# Reading a Nanobody Interface on ThiS, One Mutation at a Time

## The Site and Its Chemistry

The target was ThiS, the thiamine biosynthesis protein from Flammeovirga, a small sulfur carrier with a ubiquitin-like fold. The site posed a problem of mixed chemistry. Acidic Asp40 and Glu41 sat in a loop beside greasy Ile42, while basic Lys45 lay just beyond them. Elsewhere came Arg31, a strand running from Thr33 to Ala35, the polar residues Asn6, Asn7 and His58, and a tail from Pro64 to Gln66. A binder had to match charges of both signs without leaving oily surface uncovered or polar groups unsatisfied.

Every structure and every binding effect described here was inferred by computation; none was observed in an experiment.

Target sequence: MNITVNNKSVSLPSAYSIAQLLEHMNISVARGTVAVAINDEIISKDLWEKHAITENDHVTIVAPAQGG

The binder was a nanobody, a single antibody domain that reaches its target with three loops, CDR1 to CDR3, and here also with part of its framework. Residues are numbered sequentially along each chain, not by an antibody scheme.

Starting nanobody sequence: EVQLVESGGGLVQPGGSLRLSCAASGRTLGIRIMGWFRQAPGQEREFVALINVRRGVTDYSDSAKGRFTISRDNAKNTVYLQMNSLKPEDTGVYFCAAKERSFDFDFYWGQGTQVTVSS

Predicted starting complex, target first:
């Protein structure tokens, strides 16, 4: 399965939920400061465990970063 | 070429409220997501609240949920952040951000507005 995450190609071994994708990419969600959008649609964190990622999804992950 | 202008920051006592505004101008037709981020000195910039500009779907950081409300004026490319029950840890610079439909990850950023919560 091929998707993009923050405009970079990612190949997944199987169908993942959003929660599984975040774990696969080693993104910590413990601080509650991560947001996810798929195809420019915000997906509430309450849905991450059940929301399936599909082929060619454009995933945006918003995580903490040092500001410029 | 999107410009974002924040207003409404200031000094407030703990437990107080502020309402931030962000007006978007320029090539705004492609904007799909708007929201608020914040940064305290020595900390990473972190998301506070996001909204889909057409569908109105929202998401909040854990620290904002239950205290802050993001909303959008349908006619004006303007988003608001209503901040209630403010705490000293909410102190920081609040940045408006917008993302257009492009597949680039980058947000447009405003200049920021200072929020200080102190007795």
């Amino acid at each position: 399965m091929n998707i993009t995450v923050n405009n970079k190609s990612v190949s997944l071994p199987s169908a993942y939920s959003i929660a599984q994708l975040l774990e696969h990419m080693n993104i910590s969600v413990a601080r509650g400061t991560v947001a996810v959008a798929i195809n420019d649609e915000i997906i509430s964190k309450d849905l991450w465990e059940k929301h399936a990622i599909t082929e060619n999804d454009h995933v945006t992950i918003v995580a903490p970063a040092q500001g410029g | 070429e999107v410009q974002l202008v924040e207003s409404g920051g200031g000094l407030v006592q703990p437990g107080g409220s502020l309402r931030l505004s962000c007006a978007a101008s320029g090539r705004t037709l492609g904007i799909r997501i708007m929201g608020w981020f914040r940064q305290a000195p020595g900390q990473e910039r972190e998301f506070v609240a996001l909204i889909n500009v057409r569908r109105g779907v929202t998401d909040y950081s854990d620290s904002a949920k239950g205290r802050f409300t993001i909303s959008r004026d349908n006619a004006k490319n303007t988003v608001y952040l209503q901040m209630n029950s403010l705490k000293p840890e909410d102190t920081g610079v609040y940045f408006c951000a917008a993302k257009e439909r492009s597949f680039d990850f980058d947000f447009y950023w405003g200049q920021g507005t200072q929020v200080t919560v102190s007795s």

In the starting model, the binder's framework residues Glu44 to Phe47 lined the target's Arg31, its Thr33 to Ala35 strand and its tail. CDR1 and CDR2 faced the acidic loop and Ile42, and CDR3 reached toward Asn6, His58 and Thr60. This was the first parent sequence, the design against which a new variant was compared.

## The CDR Loops over Asp40, Ile42 and Asn7

The I33D, I51L, N52Q variant was predicted to bind the target far worse than the parent sequence. In the parent, the binder's Ile33 in CDR1 packed against the target's Asp40 and Ile42. In CDR2, Ile51 only grazed Ile42, while the side chain of Asn52 hydrogen-bonded to the backbone of Asp40 and Ile42. The model could not place the variant dependably, so its new contacts cannot be read. I33D would put a negative charge where an oily side chain had met acidic Asp40, a likely handicap, but the three mutations were not separated. The parent sequence stayed.

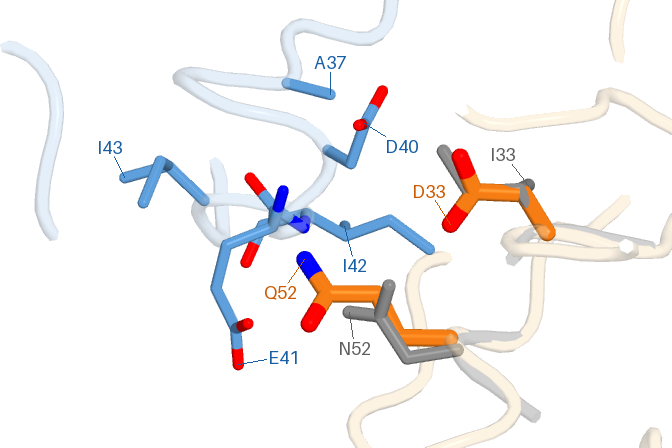
I33D and N52Q laid onto the parent pose, near target residues Ala37, Asp40, Glu41, Ile42 and Ile43; old side chains are gray, new ones orange and target residues blue. Each close-up shows one of several predicted models, with close polar atoms joined by dashes; some don't hold up in repeat predictions, and the text doesn't count them.

Predicted binding to the target under D104N was preserved, at about the parent's level. Asp104, in CDR3, made only marginal contact with the target's Asn7, and Asn104 did the same. The neighboring Ser102 gained hydrogen bonds to the target's Asp40 and packing on His58, yet the overall prediction hardly moved. A residue at the rim probably has little to lose when its charge is removed. The variant was not carried forward.

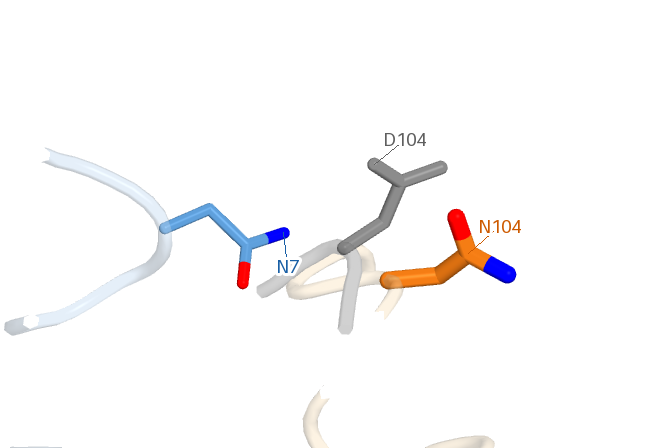
D104N in CDR3, beside the target's Asn7.

When we introduced N52S, what we saw was tighter predicted binding. In CDR2, Asn52 had hydrogen-bonded to the backbone of the target's Asp40 and Ile42. Ser52 gave up those bonds, formed one with the side chain of Glu41 and still packed on Ile42. The binder's Arg55 lost its salt bridge with Glu41 in the process. A small hydroxyl group may simply suit this crowded, acidic spot better than the larger amide. N52S was kept and became part of the new parent sequence.

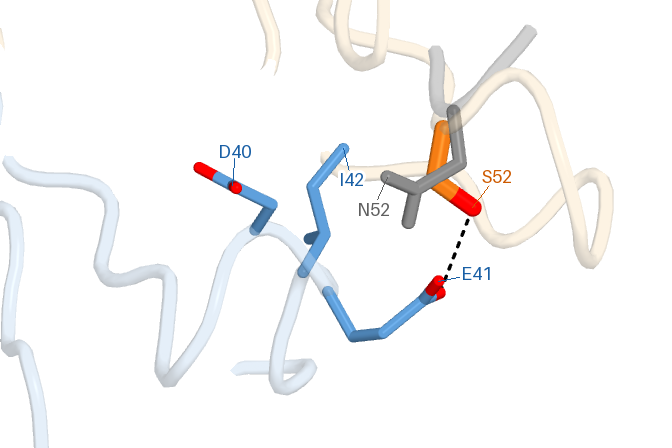
N52S in CDR2, with the target's Asp40, Glu41 and Ile42.

## CDR2 beside Lys45 and Glu41

The D59Q variant was predicted to bind the target about as well as its parent. Asp59, near the end of CDR2, had formed a salt bridge with the target's Lys45. Gln59 has no charge, but its side chain hydrogen-bonded to the backbone of Lys45 instead. The backbone hydrogen bond from the binder's Tyr60 to Lys45 was lost. One polar contact seems to have stood in for another. The parent sequence was unchanged.

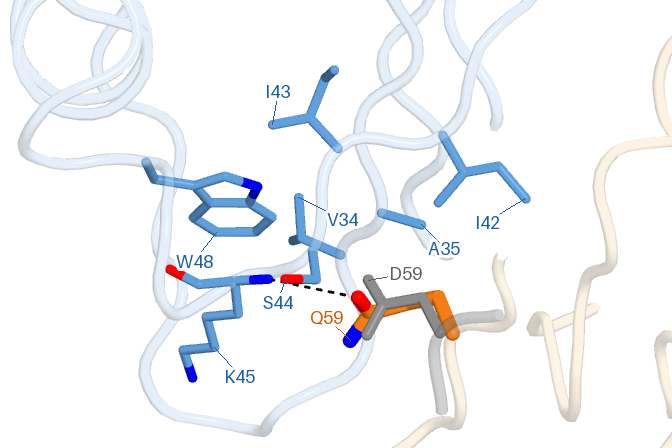
D59Q in CDR2, with target residues Val34, Ala35, Ile42, Ile43, Ser44, Lys45 and Trp48.

Predicted binding under R55D was likewise preserved, which is surprising on charge alone. Arg55, in CDR2, had packed on the target's Glu41, whereas Asp55 placed a like charge close to it. Ser52 also exchanged its hydrogen bond with Glu41 for one to the backbone of Ile42. Meanwhile, the binder's Leu50 gained packing on Ile42 and Asp59 gained packing on Lys45. These gains may have offset the repulsion. Arg55 remained in the parent sequence.

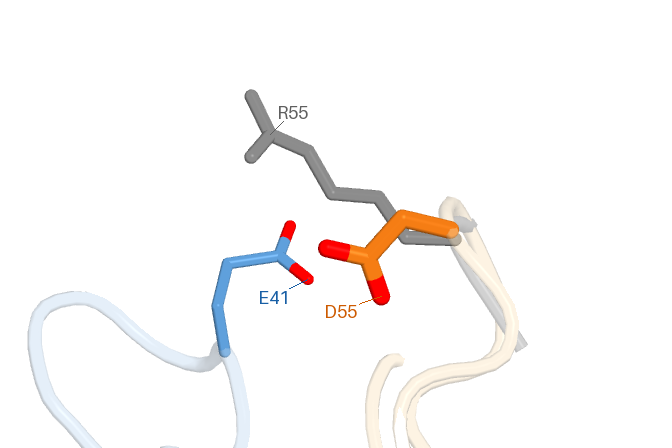
R55D in CDR2, facing the target's Glu41.

## From the CDR3 Tip to the Lys45 Pocket

When we introduced L29F, F103Y and D104S together, what we saw was steady predicted binding. Position 29, in CDR1, had no lasting contact with the target before or after. In CDR3, Phe103 had packed on the target's His58 and made a backbone hydrogen bond to Asn7; Tyr103 kept the packing but not the bond. Ser104 lost the marginal touch on Asn7 that Asp104 had made. Keeping an aromatic ring on His58 may have helped to hold binding level, although the mutations were not tested apart. None was carried forward.

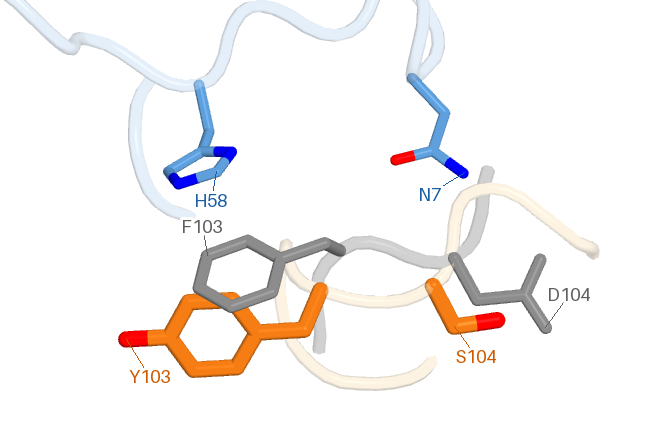
F103Y and D104S in CDR3, near the target's Asn7 and His58.

The D59F variant was predicted to bind the target far worse. Phe59 replaced the salt bridge between Asp59 and the target's Lys45 with broad packing on Ala35, Ile42, Ser44, Lys45 and Trp48. Tyr60 lost its backbone hydrogen bond to Lys45, and the binder's Glu44 no longer packed on Gln66. More contact was therefore not better contact: the oily ring could not replace the polar partner that Asp59, and Gln59 before it, had offered Lys45. Asp59 stayed in the parent sequence.

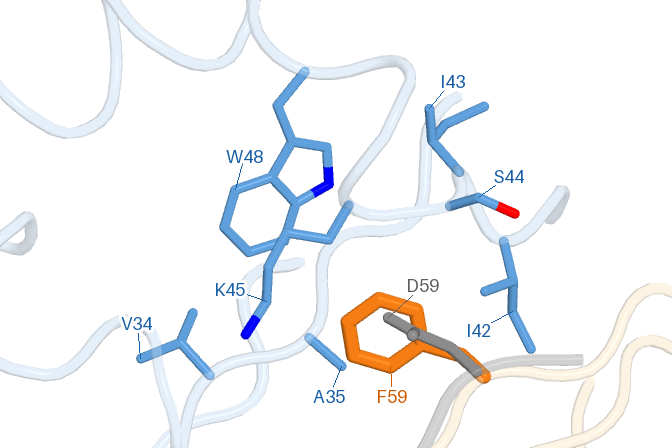
D59F in CDR2, with target residues Val34, Ala35, Ile42, Ile43, Ser44, Lys45 and Trp48.

Predicted binding under D104L was preserved. Leu104, in CDR3, grazed the target's Asn7 much as Asp104 had, with no other change in contacts. Swapping a charged side chain for an oily one made little difference, which fits a position at the margin of the interface. The parent sequence carried on without it.

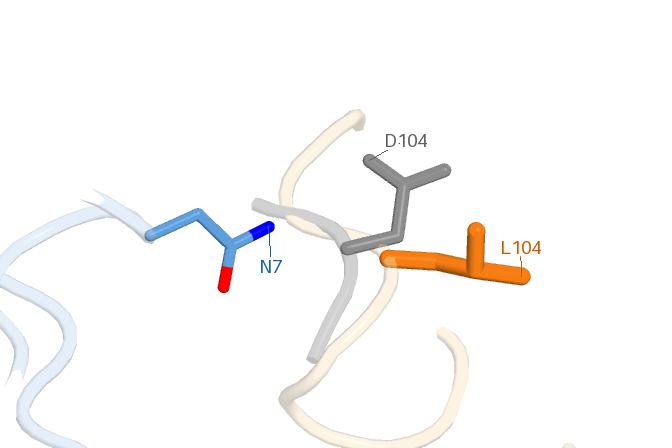
D104L in CDR3, beside the target's Asn7.

## Asp40 and Ile42 under CDR1 and CDR2

When we introduced R32A, D59Y and K99H together, what we saw was looser predicted binding. Ala32, in CDR1, still packed on the target's Asp40, as Arg32 had. In CDR2, Tyr59 exchanged the salt bridge with Lys45 for packing on Ala35, Ile42, Ser44 and Lys45. In CDR3, Lys99 had formed a salt bridge with Asp40 and packed on Thr60; His99 hydrogen-bonded to Thr60 instead. Packing by Ile33 on Asp40 and by Val57 on Ile42 disappeared, as did the backbone bond from Tyr60 to Lys45. Losing charged partners for Asp40 and Lys45 is a reasonable explanation, but the blame cannot be divided. The parent sequence stood.

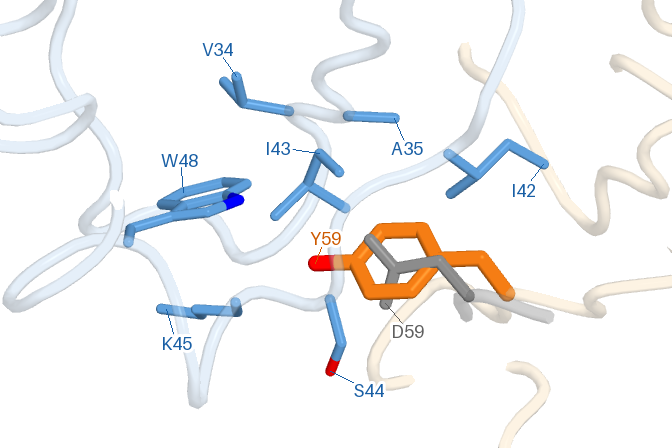
D59Y in CDR2, with target residues Val34, Ala35, Ile42, Ile43, Ser44, Lys45 and Trp48.

The V57T variant was predicted to bind the target better. Val57, in CDR2, had only packed on the target's Ile42. Thr57 kept that packing and added a side-chain hydrogen bond to the backbone of Ile42. Nearby, the binder's Leu50 gained packing on Ile42, Ser52 on Glu41 and Asp59 on Ser44. There were costs, including the salt bridge between Lys99 and Asp40. The likely advantage is that threonine is nearly the size of valine but can also satisfy a polar group. V57T joined the parent sequence.

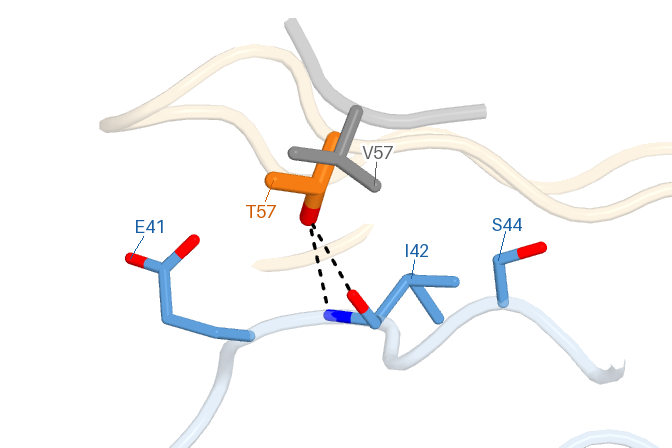
V57T in CDR2, with the target's Glu41, Ile42 and Ser44.

Predicted binding under R32I was impaired. Ile32, in CDR1, still packed on the target's Asp40, but the neighboring Ile33 no longer did. Arginine brings a positive charge to an acidic residue and isoleucine does not, which probably accounts for the loss. Arg32 was retained.

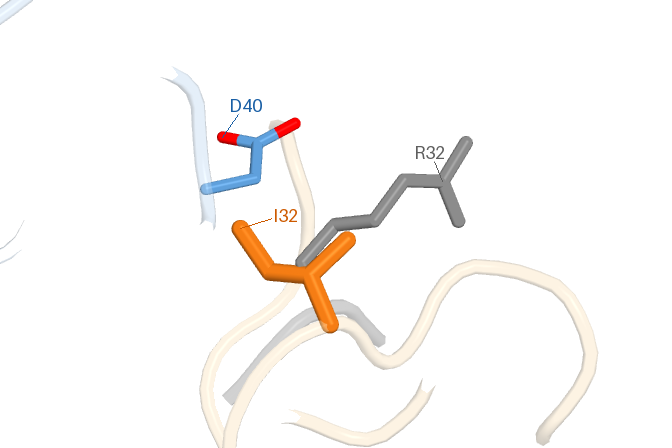
R32I in CDR1, against the target's Asp40.

## CDR3 near Asn6, Asn7 and His58

When we introduced T57I, D104N and F105L together, what we saw was looser predicted binding. Ile57, in CDR2, kept its packing on the target's Ile42 but lost the hydrogen bond to that residue's backbone. In CDR3, Leu105 packed on Asn6 and Asn7, where Phe105 had packed on Asn6 alone, and Asn104 still only brushed Asn7. The binder's Ile33 also lost its packing on Asp40. The missing hydrogen bond at position 57 is one plausible cause; the share due to F105L is unknown. The parent sequence was not altered.

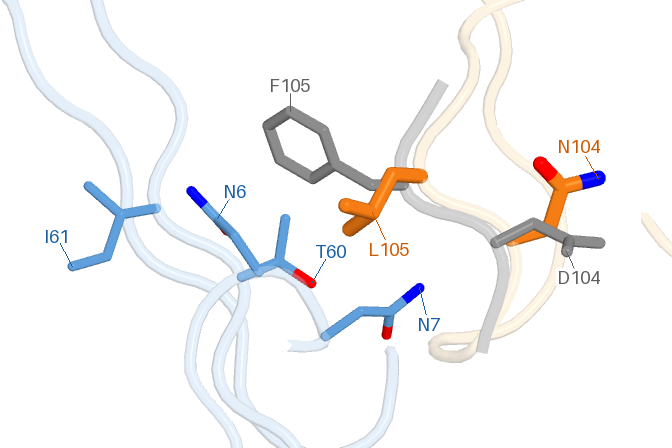
F105L and D104N in CDR3, near the target's Asn6, Asn7, Thr60 and Ile61.

The D104N variant, now tested alone in the updated parent sequence, was predicted to bind the target about as well. Asn104 made the same fleeting contact with the target's Asn7 as Asp104, and nothing else shifted. The position again looked indifferent to charge. The mutation was not kept on its own.

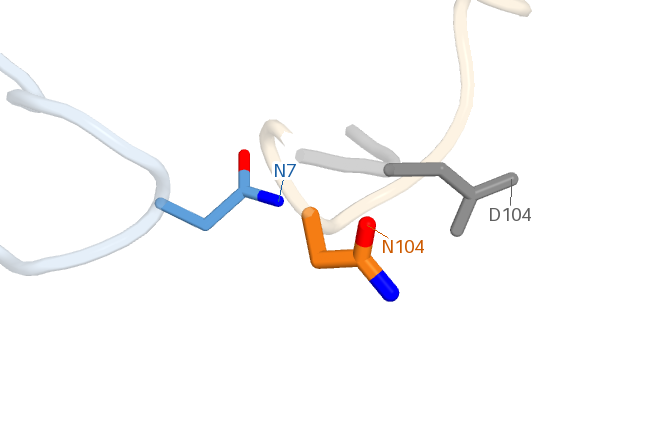
D104N in CDR3 of the updated parent sequence, beside the target's Asn7.

Predicted binding under G56D, F103P and D104N together was improved. Position 56, in CDR2, had no steady contact with the target either before or after. In CDR3, Phe103 had made a backbone hydrogen bond to Asn7; Pro103 packed on His58 instead, and Asn104 lost its slight contact with Asn7. Farther away, the binder's Glu44 regained a salt bridge with Arg31 and Lys99 one with Asp40, while Phe107 stopped packing on Val62. The restored charge pairs may explain the gain. D104N alone had been neutral, so G56D, F103P or the combination probably mattered, but which one is unresolved. All three entered the parent sequence.

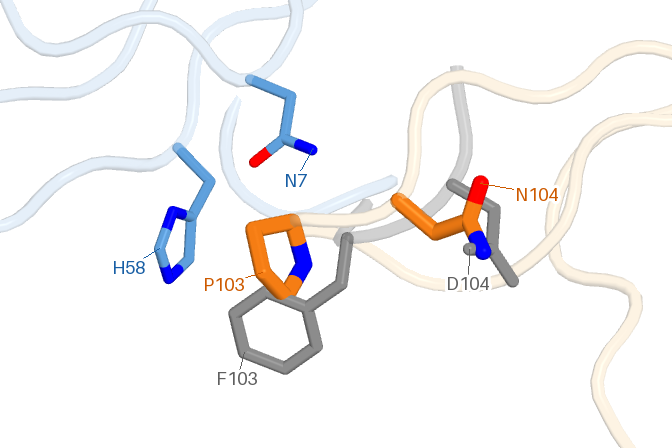
F103P and D104N in CDR3, near the target's Asn7 and His58.

## The CDR2 Core and Its Neighbors

When we introduced I51F, what we saw was looser predicted binding. Phe51, in CDR2, touched the target's Ile42 as lightly as Ile51 had, so the differences lay around it. Thr57 lost its packing on Ile42, Pro103 its packing on His58 and Ser52 its hydrogen bond to Glu41. Ser52 bonded to the backbone of Ile42 instead, and Arg55 gained a salt bridge with Glu41. The bulkier ring probably disturbed neighbors that were doing more of the work. Ile51 stayed.

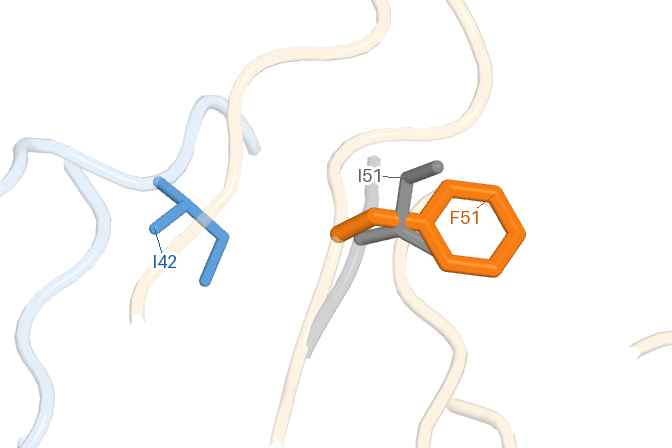
I51F in CDR2, beside the target's Ile42.

The I51F, R54I, S102V variant was predicted to bind the target worse. Phe51 and Ile54, both in CDR2, each made only the slight contacts of their predecessors, with the target's Ile42 and Glu41 respectively. In CDR3, Val102 kept the backbone hydrogen bond to Asp40 and packed on Asp40 and His58, but the side-chain hydrogen bond of Ser102 to Asp40 was gone. Ser52 and Thr57 also lost their hydrogen bonds to Glu41. I51F had already been unfavorable alone, so it may account for much of this; the other two contributions remain open. The parent sequence was kept.

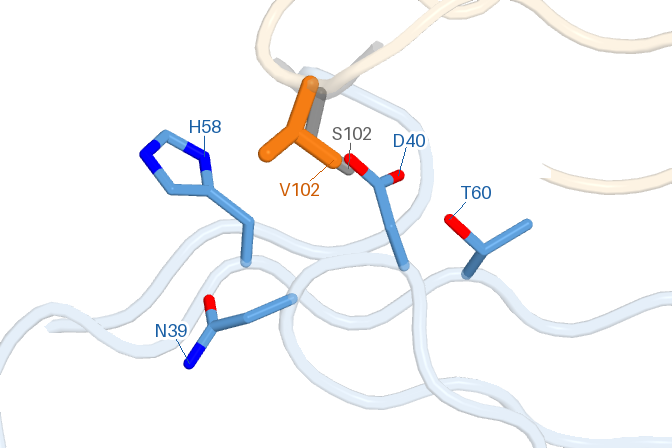
S102V in CDR3, with the target's Asn39, Asp40, His58 and Thr60.

Predicted binding under D59N was severely impaired. Asp59, in CDR2, had a salt bridge with the target's Lys45, a side-chain hydrogen bond to its backbone and packing on Ser44. Asn59 packed on Ile42 and kept none of these. Thr57 lost its hydrogen bond to the backbone of Ile42, and packing by Leu50 on Ile42 and Ser52 on Glu41 vanished too. Losing both the charge and the polar contact with Lys45 likely explains the large drop. The mutation was rejected.

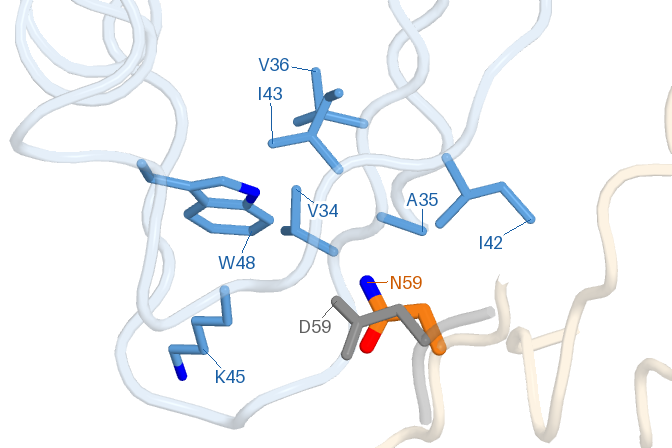
D59N in CDR2, with target residues Val34, Ala35, Val36, Ile42, Ile43, Lys45 and Trp48.

The best design overall was therefore the parent sequence that carried N52S, G56D, V57T, F103P and D104N. It was predicted to bind far better than the starting nanobody.

Final nanobody sequence: EVQLVESGGGLVQPGGSLRLSCAASGRTLGIRIMGWFRQAPGQEREFVALISVRRDTTDYSDSAKGRFTISRDNAKNTVYLQMNSLKPEDTGVYFCAAKERSPNFDFYWGQGTQVTVSS

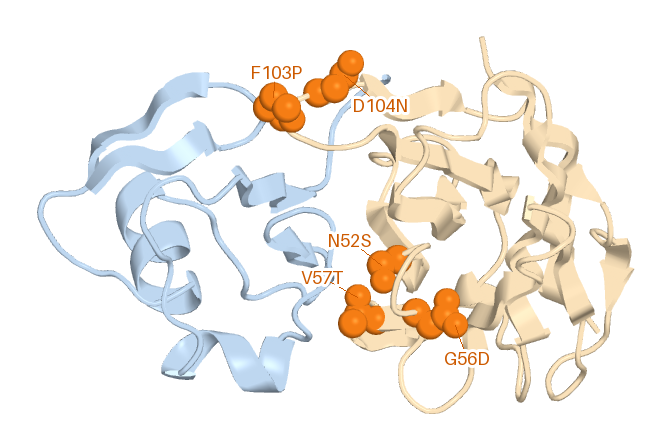
The whole final complex, with the target in pale blue, the binder in pale orange and the side chains that differ from the start as orange spheres.

## What This Target Wants from a Binder

The predictions favor a binder that answers the acidic loop and Lys45 with polar or charged groups while keeping Ile42 covered. Position 59 was the most sensitive one tested alone. Aspartate served best there, and glutamine held level in an earlier parent by keeping a polar contact with Lys45. Phenylalanine and asparagine, which lost that contact, were far worse, and tyrosine appeared only in a weaker combination. The lesson is to preserve the polar contact, not merely to fill the space.

Over Glu41 and Ile42, small hydroxyl side chains were favored: serine at position 52 and threonine at 57. An oily residue at 57 gave up a hydrogen bond, although isoleucine was tried only in company. Position 51 favored isoleucine over bulky phenylalanine.

Facing Asp40, arginine at position 32 was preferred to isoleucine, and alanine fared poorly as part of a group. Lys99 and Ser102 also appear worth keeping for their polar contacts with Asp40, though their replacements were never tested alone. An acidic residue at position 33 looks risky for the same reason, with the same doubt.

Position 104 tolerated change, so effort is better spent elsewhere. Position 55 tolerated even a reversal of charge, at least in an earlier parent. Proline at 103 and aspartate at 56 belonged to a successful group, but their separate worth is unknown. The framework contacts of Glu44 to Phe47 with Arg31, the Thr33 to Ala35 strand and the tail ran through the final model as well. They were never mutated, so keeping them is a cautious choice, not a tested rule.